The binder covered a patch on a DUF4406 domain-containing protein where a helix lies beside the last strand and the C-terminal tail, a surface that mixes hydrophobic side chains with charged ones. The binder was an antibody Fv, and in the starting model its heavy chain lay over the helix while its light chain followed the strand and tail. Every structure and binding outcome described here came from computation, and none was measured.

Target sequence: MNRKPTIYVAGPMRGFENYNYPAFDRCSRVLRDQGWQVINPAELDRDAGKPTSTSYDFDPDNNYEDHEFMRNALKRDMVAICDDCTAIYMMSGWEKSKGANAELALARALGIKVFYEAPLPK

Starting Fv: VH: QVQLVQSGAEVKKPGSSVKVSCKASGGSISSFNISWVRQAPGQGLEWMGGINPIYGKINYAQKFQGRVTITADESTSTAYMELSSLRSEDTAVYYCARYNIVRNGLQFWGQGTLVTVSS VL: DIVMTQSPDSLAVSLGERATINCKSSQSLVSSDGQNIFLAWYQQKPGQPPKLLIYWASTRASGVPDRFSGSGSGTDFTLTISSLQAEDVAVYYCQQSYSSPYTFGQGTKVEIK

In silico complex, binder last:
């Protein structure tokens, strides 16, 4: 199957102001300016409806709506990686993100190219 | 194609300031990770600072902290580097360069701006 | 700050012979999963801005001839020109992009013997 060069943006969301969506959006803009088609999960979240919990109160282990949002978002994102992506971009901070690590493991299993953001300065 | 065009050469007196411009084509300057690198005559490359567009943070090398200011103007697609309290040791060619966040390297360079500091 | 140290400071190599430039960093430039190396090499010819040659320690940038190769990991890196050509006379710099400030090595001048 022929795929256009498409990069998925992976990184931490939970525990950041506004789910770190602004950083995902800026990263996506930079990648698009470099000629990539970009799958941005912040855009996908907005299209599907944002969580009702704030990013600091999001608790899928103890909140039923947060649990359902998380499962649906991960399913959606994994399907996009499988169907559409030729590469994945690991934003700084990905190491402590369960979702980003799952997406990275999927990307490795699919043999798609992995790129890394330089670590953020302290 | 990305191109970075810098302002022309300058001659400055010690204690004054210089502001070098770097005009970008081929995208929004606010999405460019622009670094400033200088090179004194006969010397090596020295990273001065840069803008990280993903987090909007400007980082400076410790050597220049307090004397250098890096800014950008999206309406003109131009980045700026201002170095204050000039000394003769600041005589150098000043480059702007765009960092490629995928390749992790400075892929596109301006032509350089010679700044001469003399009494 | 990560210190980048090149050796030698200069070298003279006969046309067609191998040139080898070493670069050491004061700390590892490898991503936490071991898969990416934040090390680049630049070529600077007289009167010109630097040009990106190698990124990720060993990947040639577009248009860079096969005679240029990069190797190494961790803290020790090497740029090799397998058969020196006249147009390869330049100063070569390594640079780390692991941690700001993104420091350069002091440079290695390559000349024809």
């Amino acid at each position: 199957m022929n795929r256009k060069p498409t990069i998925y943006v992976a990184g931490p969301m939970r525990g950041f102001e506004n789910y770190n969506y602004p950083a995902f959006d800026r990263c996506s803009r930079v990648l698009r300016d470099q000629g990539w088609q970009v799958i941005n999960p912040a855009e996908l979240d907005r299209d599907a409806g944002k969580p009702t919990s704030t990013s600091y109160d999001f608790d899928p282990d103890n909140n039923y709506e947060d649990h359902e949002f998380m499962r649906n978002a991960l399913k959606r994102d994994m399907v996009a990686i499988c169907d559409d992506c030729t590469a994945i971009y690991m934003m700084s901070g990905w190491e402590k993100s369960k979702g980003a690590n799952a997406e990275l493991a999927l990307a490795r299993a699919l043999g798609i190219k992995v790129f890394y953001e330089a670590p953020l300065p302290k | 194609q990305v191109q970075l065009v810098q302002s022309g050469a300058e001659v400055k007196k010690p204690g004054s300031s210089v502001k070098v411009s770097c005009k970008a084509s081929g995208g929004s300057i606010s999405s460019f990770n622009i670094s400033w690198v200088r090179q004194a005559p006969g010397q090596g490359l020295e990273w001065m600072g840069g803008i990280n567009p993903i987090y909007g943070k400007i980082n400076y090398a410790q050597k220049f902290q307090g004397r250098v200011t890096i800014t950008a103007d999206e309406s003109t697609s131009t980045a700026y580097m201002e170095l204050s309290s000039l000394r003769s040791e600041d005589t150098a060619v000043y480059y702007c360069a765009r960092y490629n966040i995928v390749r992790n390297g400075l892929q596109f360079w301006g032509q350089g701006t010679l700044v001469t500091v003399s009494s | 700050d990560i210190v980048m140290t090149q050796s030698p400071d200069s070298l003279a190599v006969s046309l067609g012979e191998r040139a080898t430039i070493n670069c050491k960093s004061s700390q590892s430039l490898v991503s936490s999963d071991g898969q990416n190396i934040f090390l680049a090499w630049y070529q600077q010819k007289p009167g010109q801005p630097p040009k990106l040659l190698i990124y990720w320690a060993s990947t040639r940038a577009s248009g860079v001839p096969d005679r240029f190769s990069g190797s190494g990991s961790g803290t020790d890196f090497t740029l090799t020109i397998s058969s020196l050509q006249a147009e390869d006379v330049a100063v070569y710099y390594c640079q780390q992009s692991y941690s700001s400030p993104y420091t350069f090595g002091q440079g290695t001048k390559v000349e024809i013997k």

Numbering runs sequentially along each chain, without an antibody scheme. Binder residues are labelled heavy or light, and each design was compared with the best one so far, called the reference.

Heavy S30R, applied to the starting Fv, yielded a binder predicted to be about equivalent to it. The serine, in CDR-H1, only grazed target R29. The arginine reached far enough to lie against that residue, but this brought two positive charges together, and light W56 also lost its contact with target K113. The added packing may have been offset by these costs, and the serine stayed.

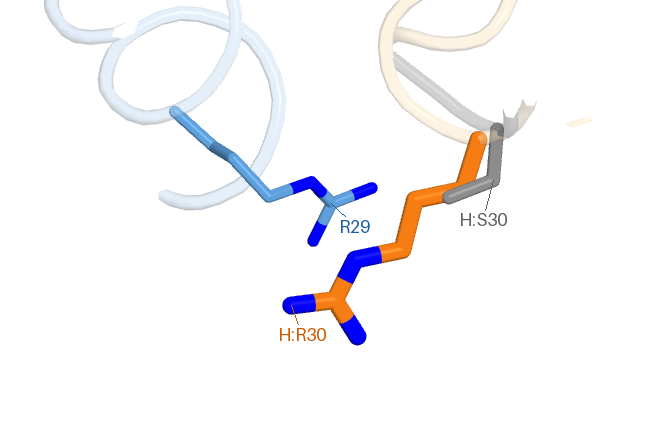
Heavy S30R beside target R29, with the old side chain in gray, the new one in orange and the target in blue. The close-ups each come from a single predicted structure, whose polar contacts are dashed; only those that persist from model to model count as bonds in the text.

The heavy S31Y change was predicted to help binding. This neighbouring serine had rested against target V30 and R29 and hydrogen bonded to target D33. The tyrosine kept the packing and gave up the hydrogen bond, so the contacts alone do not explain the gain, though a larger side chain may cover the helix better. This design became the reference.

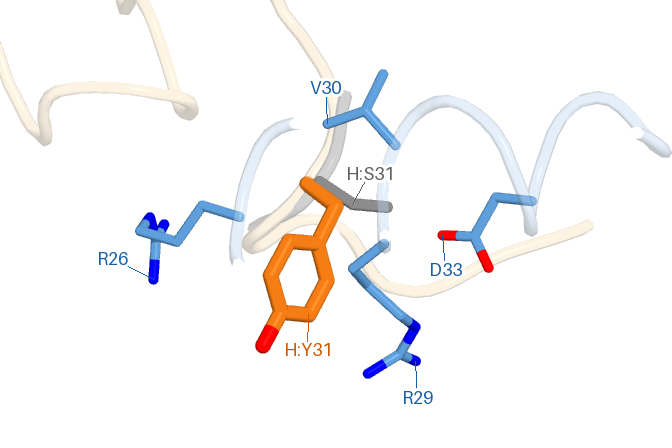
Heavy S31Y with target R26, R29, V30 and D33.

Introduced into the binder, light F38L severely compromised the predicted affinity. The CDR-L1 phenylalanine had lain against target E117, A118 and P119, at the start of the tail. With leucine, the complex could not be modelled reliably, leaving no new contacts to inspect. The broad, flat ring probably supported the tail in a way that a smaller, branched side chain could not, and it was retained.

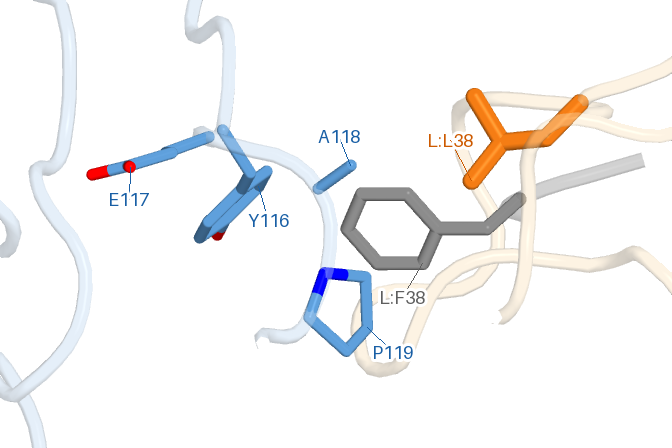
Light F38L with target Y116, E117, A118 and P119.

The light N36Q variant, set against the reference, was computed to be a roughly equivalent binder. The CDR-L1 asparagine had leaned on target Y116, and the longer glutamine did the same while adding a hydrogen bond to that residue's backbone. Such a bond may earn little when it merely replaces one to water. The mutation was not carried forward.

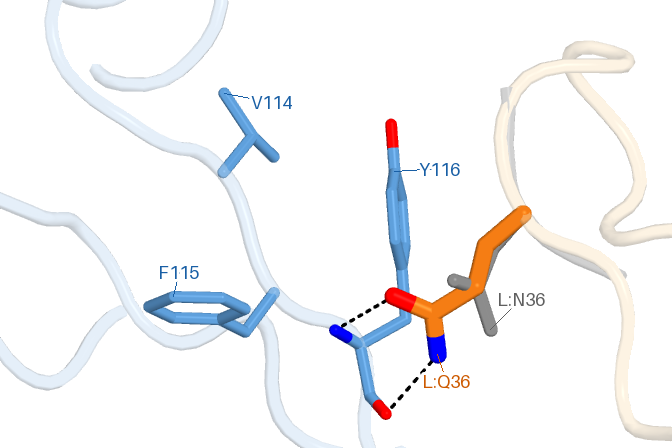
Light N36Q alongside target V114, F115 and Y116.

The predicted outcome for light D33V/N36F was a large loss. Light D33 had formed a salt bridge with target R108, hydrogen bonded to target Y116 and packed against target W94 and Y116, while light N36 also touched that tyrosine. The double mutant gave no dependable binding geometry. Valine can make neither of the aspartate's polar interactions, and phenylalanine may have crowded the strand, but the blame cannot be assigned to either alone. Both were discarded.

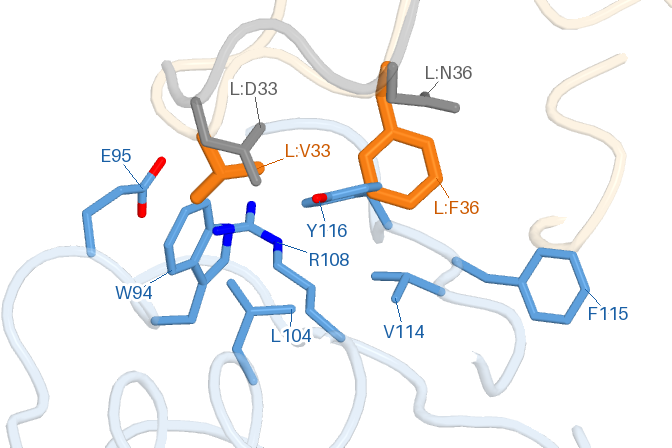
Light D33V/N36F laid onto the earlier design's pose, with target W94, E95, L104, R108, V114, F115 and Y116.

Modelled with the target, the heavy Y55F variant appeared to be a much weaker binder. In the reference, this CDR-H2 tyrosine sat against target A23, E117 and L120 and hydrogen bonded to the glutamate. Phenylalanine lacks only the hydroxyl, yet the Fv could no longer be placed with confidence. That suggests the site needs a polar tip on the ring, and the tyrosine was kept.

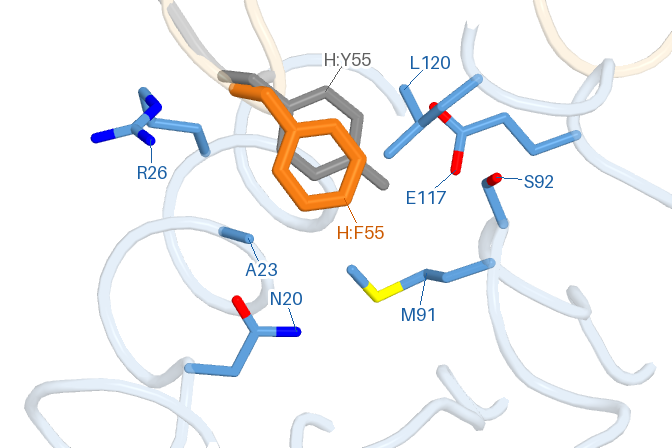
Heavy Y55F among target N20, A23, R26, M91, S92, E117 and L120.

Heavy Y31N yielded a binder predicted to match the reference. The asparagine preserved the tyrosine's contacts with target R29 and V30 and also touched target D33, which gained a salt bridge to heavy R98. An aromatic ring therefore seemed dispensable here, perhaps because the new contacts made up for it. With no clear gain, the reference kept its tyrosine.

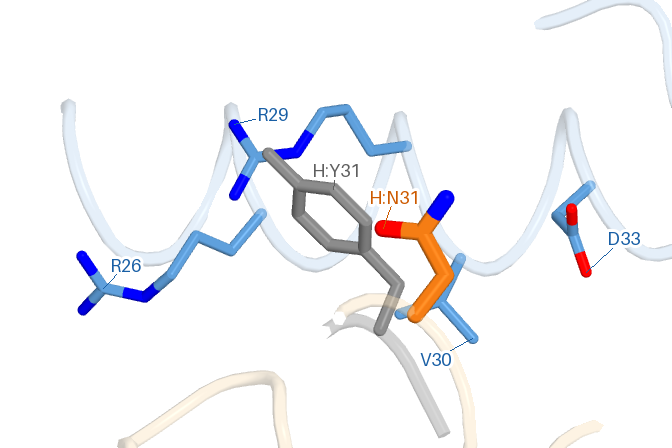
Heavy Y31N with target R26, R29, V30 and D33.

The combined heavy Y99L/light Q35E change helped predicted binding. Heavy position 99, in CDR-H3, was marginal to the interface either way, brushing target A118 as tyrosine and target Q34 as leucine. Light Q35 had rested on target Y116, whereas the glutamate engaged target K113 through a salt bridge and a backbone hydrogen bond.

Contacts shifted elsewhere too. Heavy Y55 left target E117 and hydrogen bonded to target N20 and the backbone of target S92, heavy N52 took over the bond to target E117, and heavy Y31 lost touch with target V30. An acid near a lysine is a plausible source of the gain, but so is the resettled heavy chain, and neither mutation was tried alone. Both entered the reference.

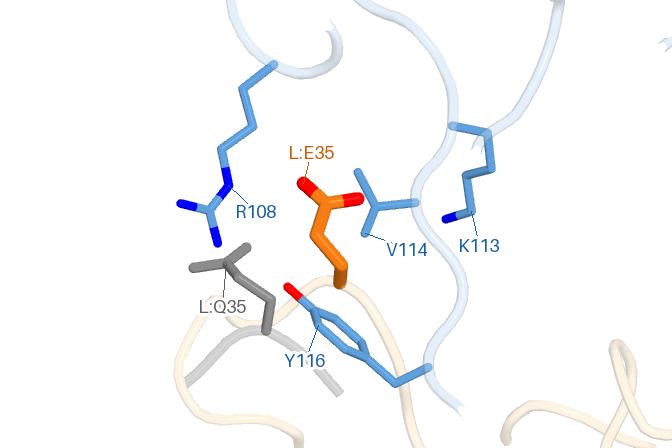
Light Q35E with target R108, K113, V114 and Y116.

Introducing heavy P53L sharply reduced the expected affinity. The backbone of this CDR-H2 proline had hydrogen bonded to target R26, and the leucine variant produced no trustworthy model of the complex. Since leucine offers the same carbonyl, the likelier explanation is that proline held the loop in shape, or that the larger side chain did not fit beside the helix. The proline remained.

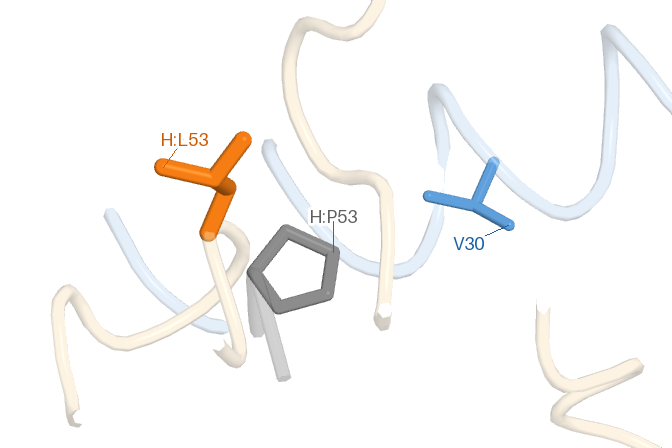
Heavy P53L next to target V30.

Set against the reference, heavy I54T was a far weaker binder by prediction. The isoleucine, also in CDR-H2, had nestled against target A23 and C27 on the helix. Threonine kept the alanine contact and the backbone hydrogen bond to target R26, but traded the cysteine for target M91 and E117, hydrogen bonding to the latter. Nearby, heavy Y55 lost its hold on target N20 and M91. New contacts elsewhere, with target L120 and the backbone of target Y116, did not compensate. Hydrophobic packing on the helix seems to have mattered more than added polar bonds, and the mutation was dropped.

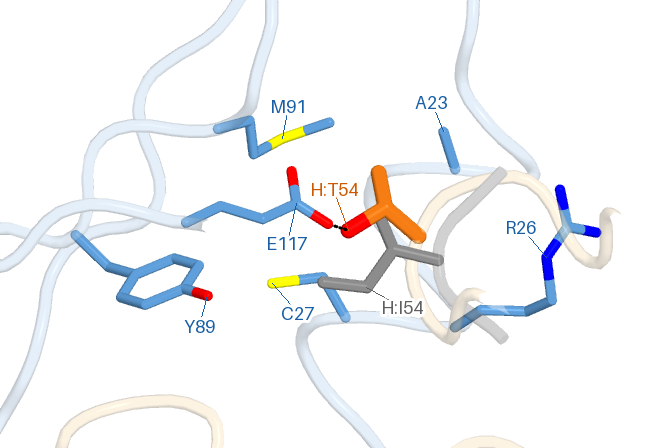
Heavy I54T with target A23, R26, C27, Y89, M91 and E117.

For light S100L, the computed outcome relative to the reference was a gain. The CDR-L3 serine had made no lasting contact with the target, whereas leucine reached target P119 in the tail. Light E35 also settled against target Y116. A proline ring offers a nonpolar face, and covering it with an aliphatic side chain probably supplied the benefit. This design became the reference.

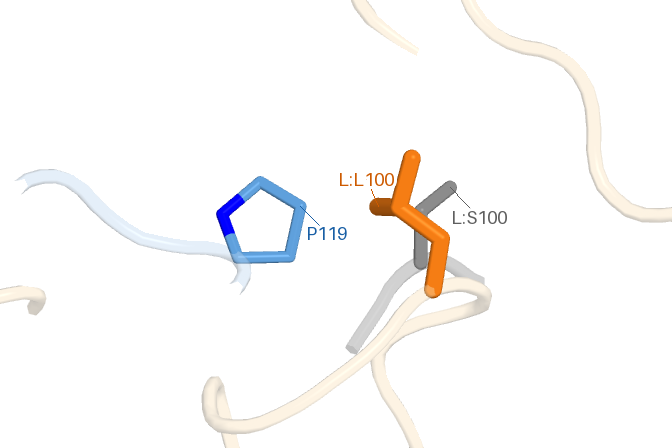
Light S100L beside target P119.

The heavy V102L/N104W variant, modelled in the complex, appeared to bind far more weakly. In CDR-H3, heavy V102 had sat against target W36, Y89 and F115, and leucine kept these while adding target L31. Heavy N104 had only skimmed target Y116 and A118, whereas tryptophan hydrogen bonded to the backbone of target Y116 and lay against target E117 and A118. However, heavy N100 lost its packing on target Q34, heavy I101 lost its backbone hydrogen bond to that glutamine, and light E35 came off target Y116. The extra bulk may have displaced the loop, although either mutation could have been responsible. Neither was kept.

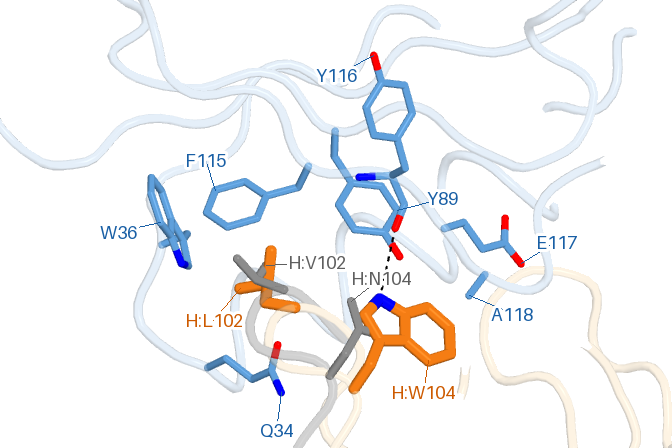
Heavy V102L/N104W with target Q34, W36, Y89, F115, Y116, E117 and A118.

Heavy Y31F/light D33E yielded a binder predicted to be on a par with the reference. Phenylalanine touched target R26 and R29, just as the tyrosine did by this stage. The glutamate stayed against target R108 but lost the aspartate's salt bridge and its contacts with target Y116. Light E35 picked up both the salt bridge and the hydrogen bond, which suggests that one CDR-L1 acid can stand in for another. The reference was unchanged.

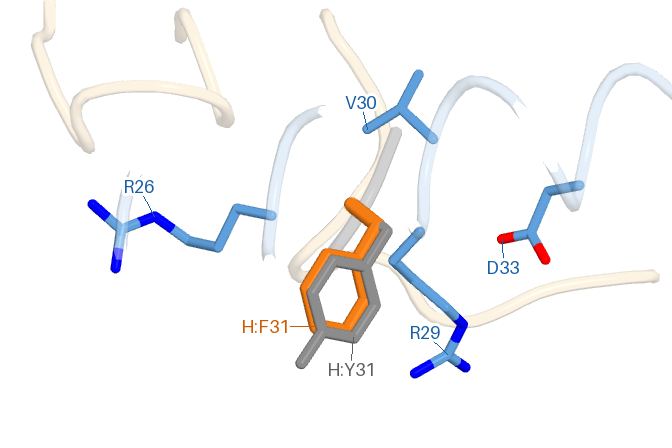
Heavy Y31F with target R26, R29, V30 and D33.

The light L100A change was predicted to hurt binding. Alanine, like the original serine, made no steady contact with the target, so the packing on target P119 disappeared. The main-chain hydrogen bond between light Y98 and target L120 went with it. This supported the idea that the position needs enough length to reach the tail, and the leucine stayed.

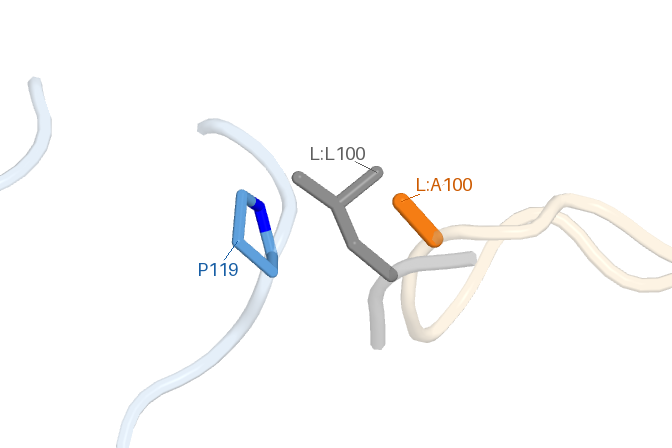
Light L100A beside target P119.

The best design overall carried heavy S31Y/Y99L and light Q35E/S100L. It was predicted to bind far better than the starting Fv, and its interface was modelled with confidence.

Final Fv: VH: QVQLVQSGAEVKKPGSSVKVSCKASGGSISYFNISWVRQAPGQGLEWMGGINPIYGKINYAQKFQGRVTITADESTSTAYMELSSLRSEDTAVYYCARLNIVRNGLQFWGQGTLVTVSS VL: DIVMTQSPDSLAVSLGERATINCKSSQSLVSSDGENIFLAWYQQKPGQPPKLLIYWASTRASGVPDRFSGSGSGTDFTLTISSLQAEDVAVYYCQQSYSLPYTFGQGTKVEIK

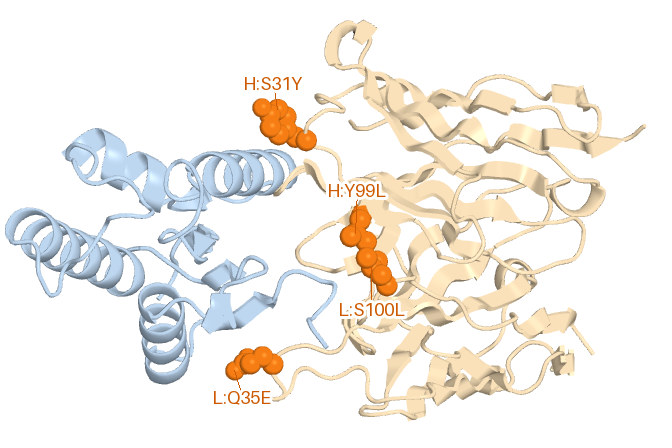
The whole final complex, with the target in pale blue, the binder in pale orange and the side chains that differ from the start as orange spheres.

Along the target's helix and the residues beside it, the predictions favored proline at heavy 53, a hydrophobic isoleucine at heavy 54 and tyrosine, with its hydroxyl, at heavy 55. Heavy 31 was more permissive: tyrosine beat serine, and designs with asparagine or phenylalanine did about as well. In the centre, compact aliphatic side chains at heavy I101 and V102 covered the hydrophobic patch formed by target V30, L31, W36, Y89 and F115.

Along the strand and tail, the predictions favored acidic residues at light 33 and 35, near target R108 and Y116, with an amide at light 36, an aromatic ring at light 38 and a nonpolar side chain at light 100 long enough to reach target P119. They argued against shrinking light 38 or 100, making heavy 54 polar, turning light 33 and 36 hydrophobic together, or enlarging heavy 102 and 104 together. Extra hydrogen bonds and contacts did not by themselves improve predicted binding, least of all when existing packing was lost in exchange.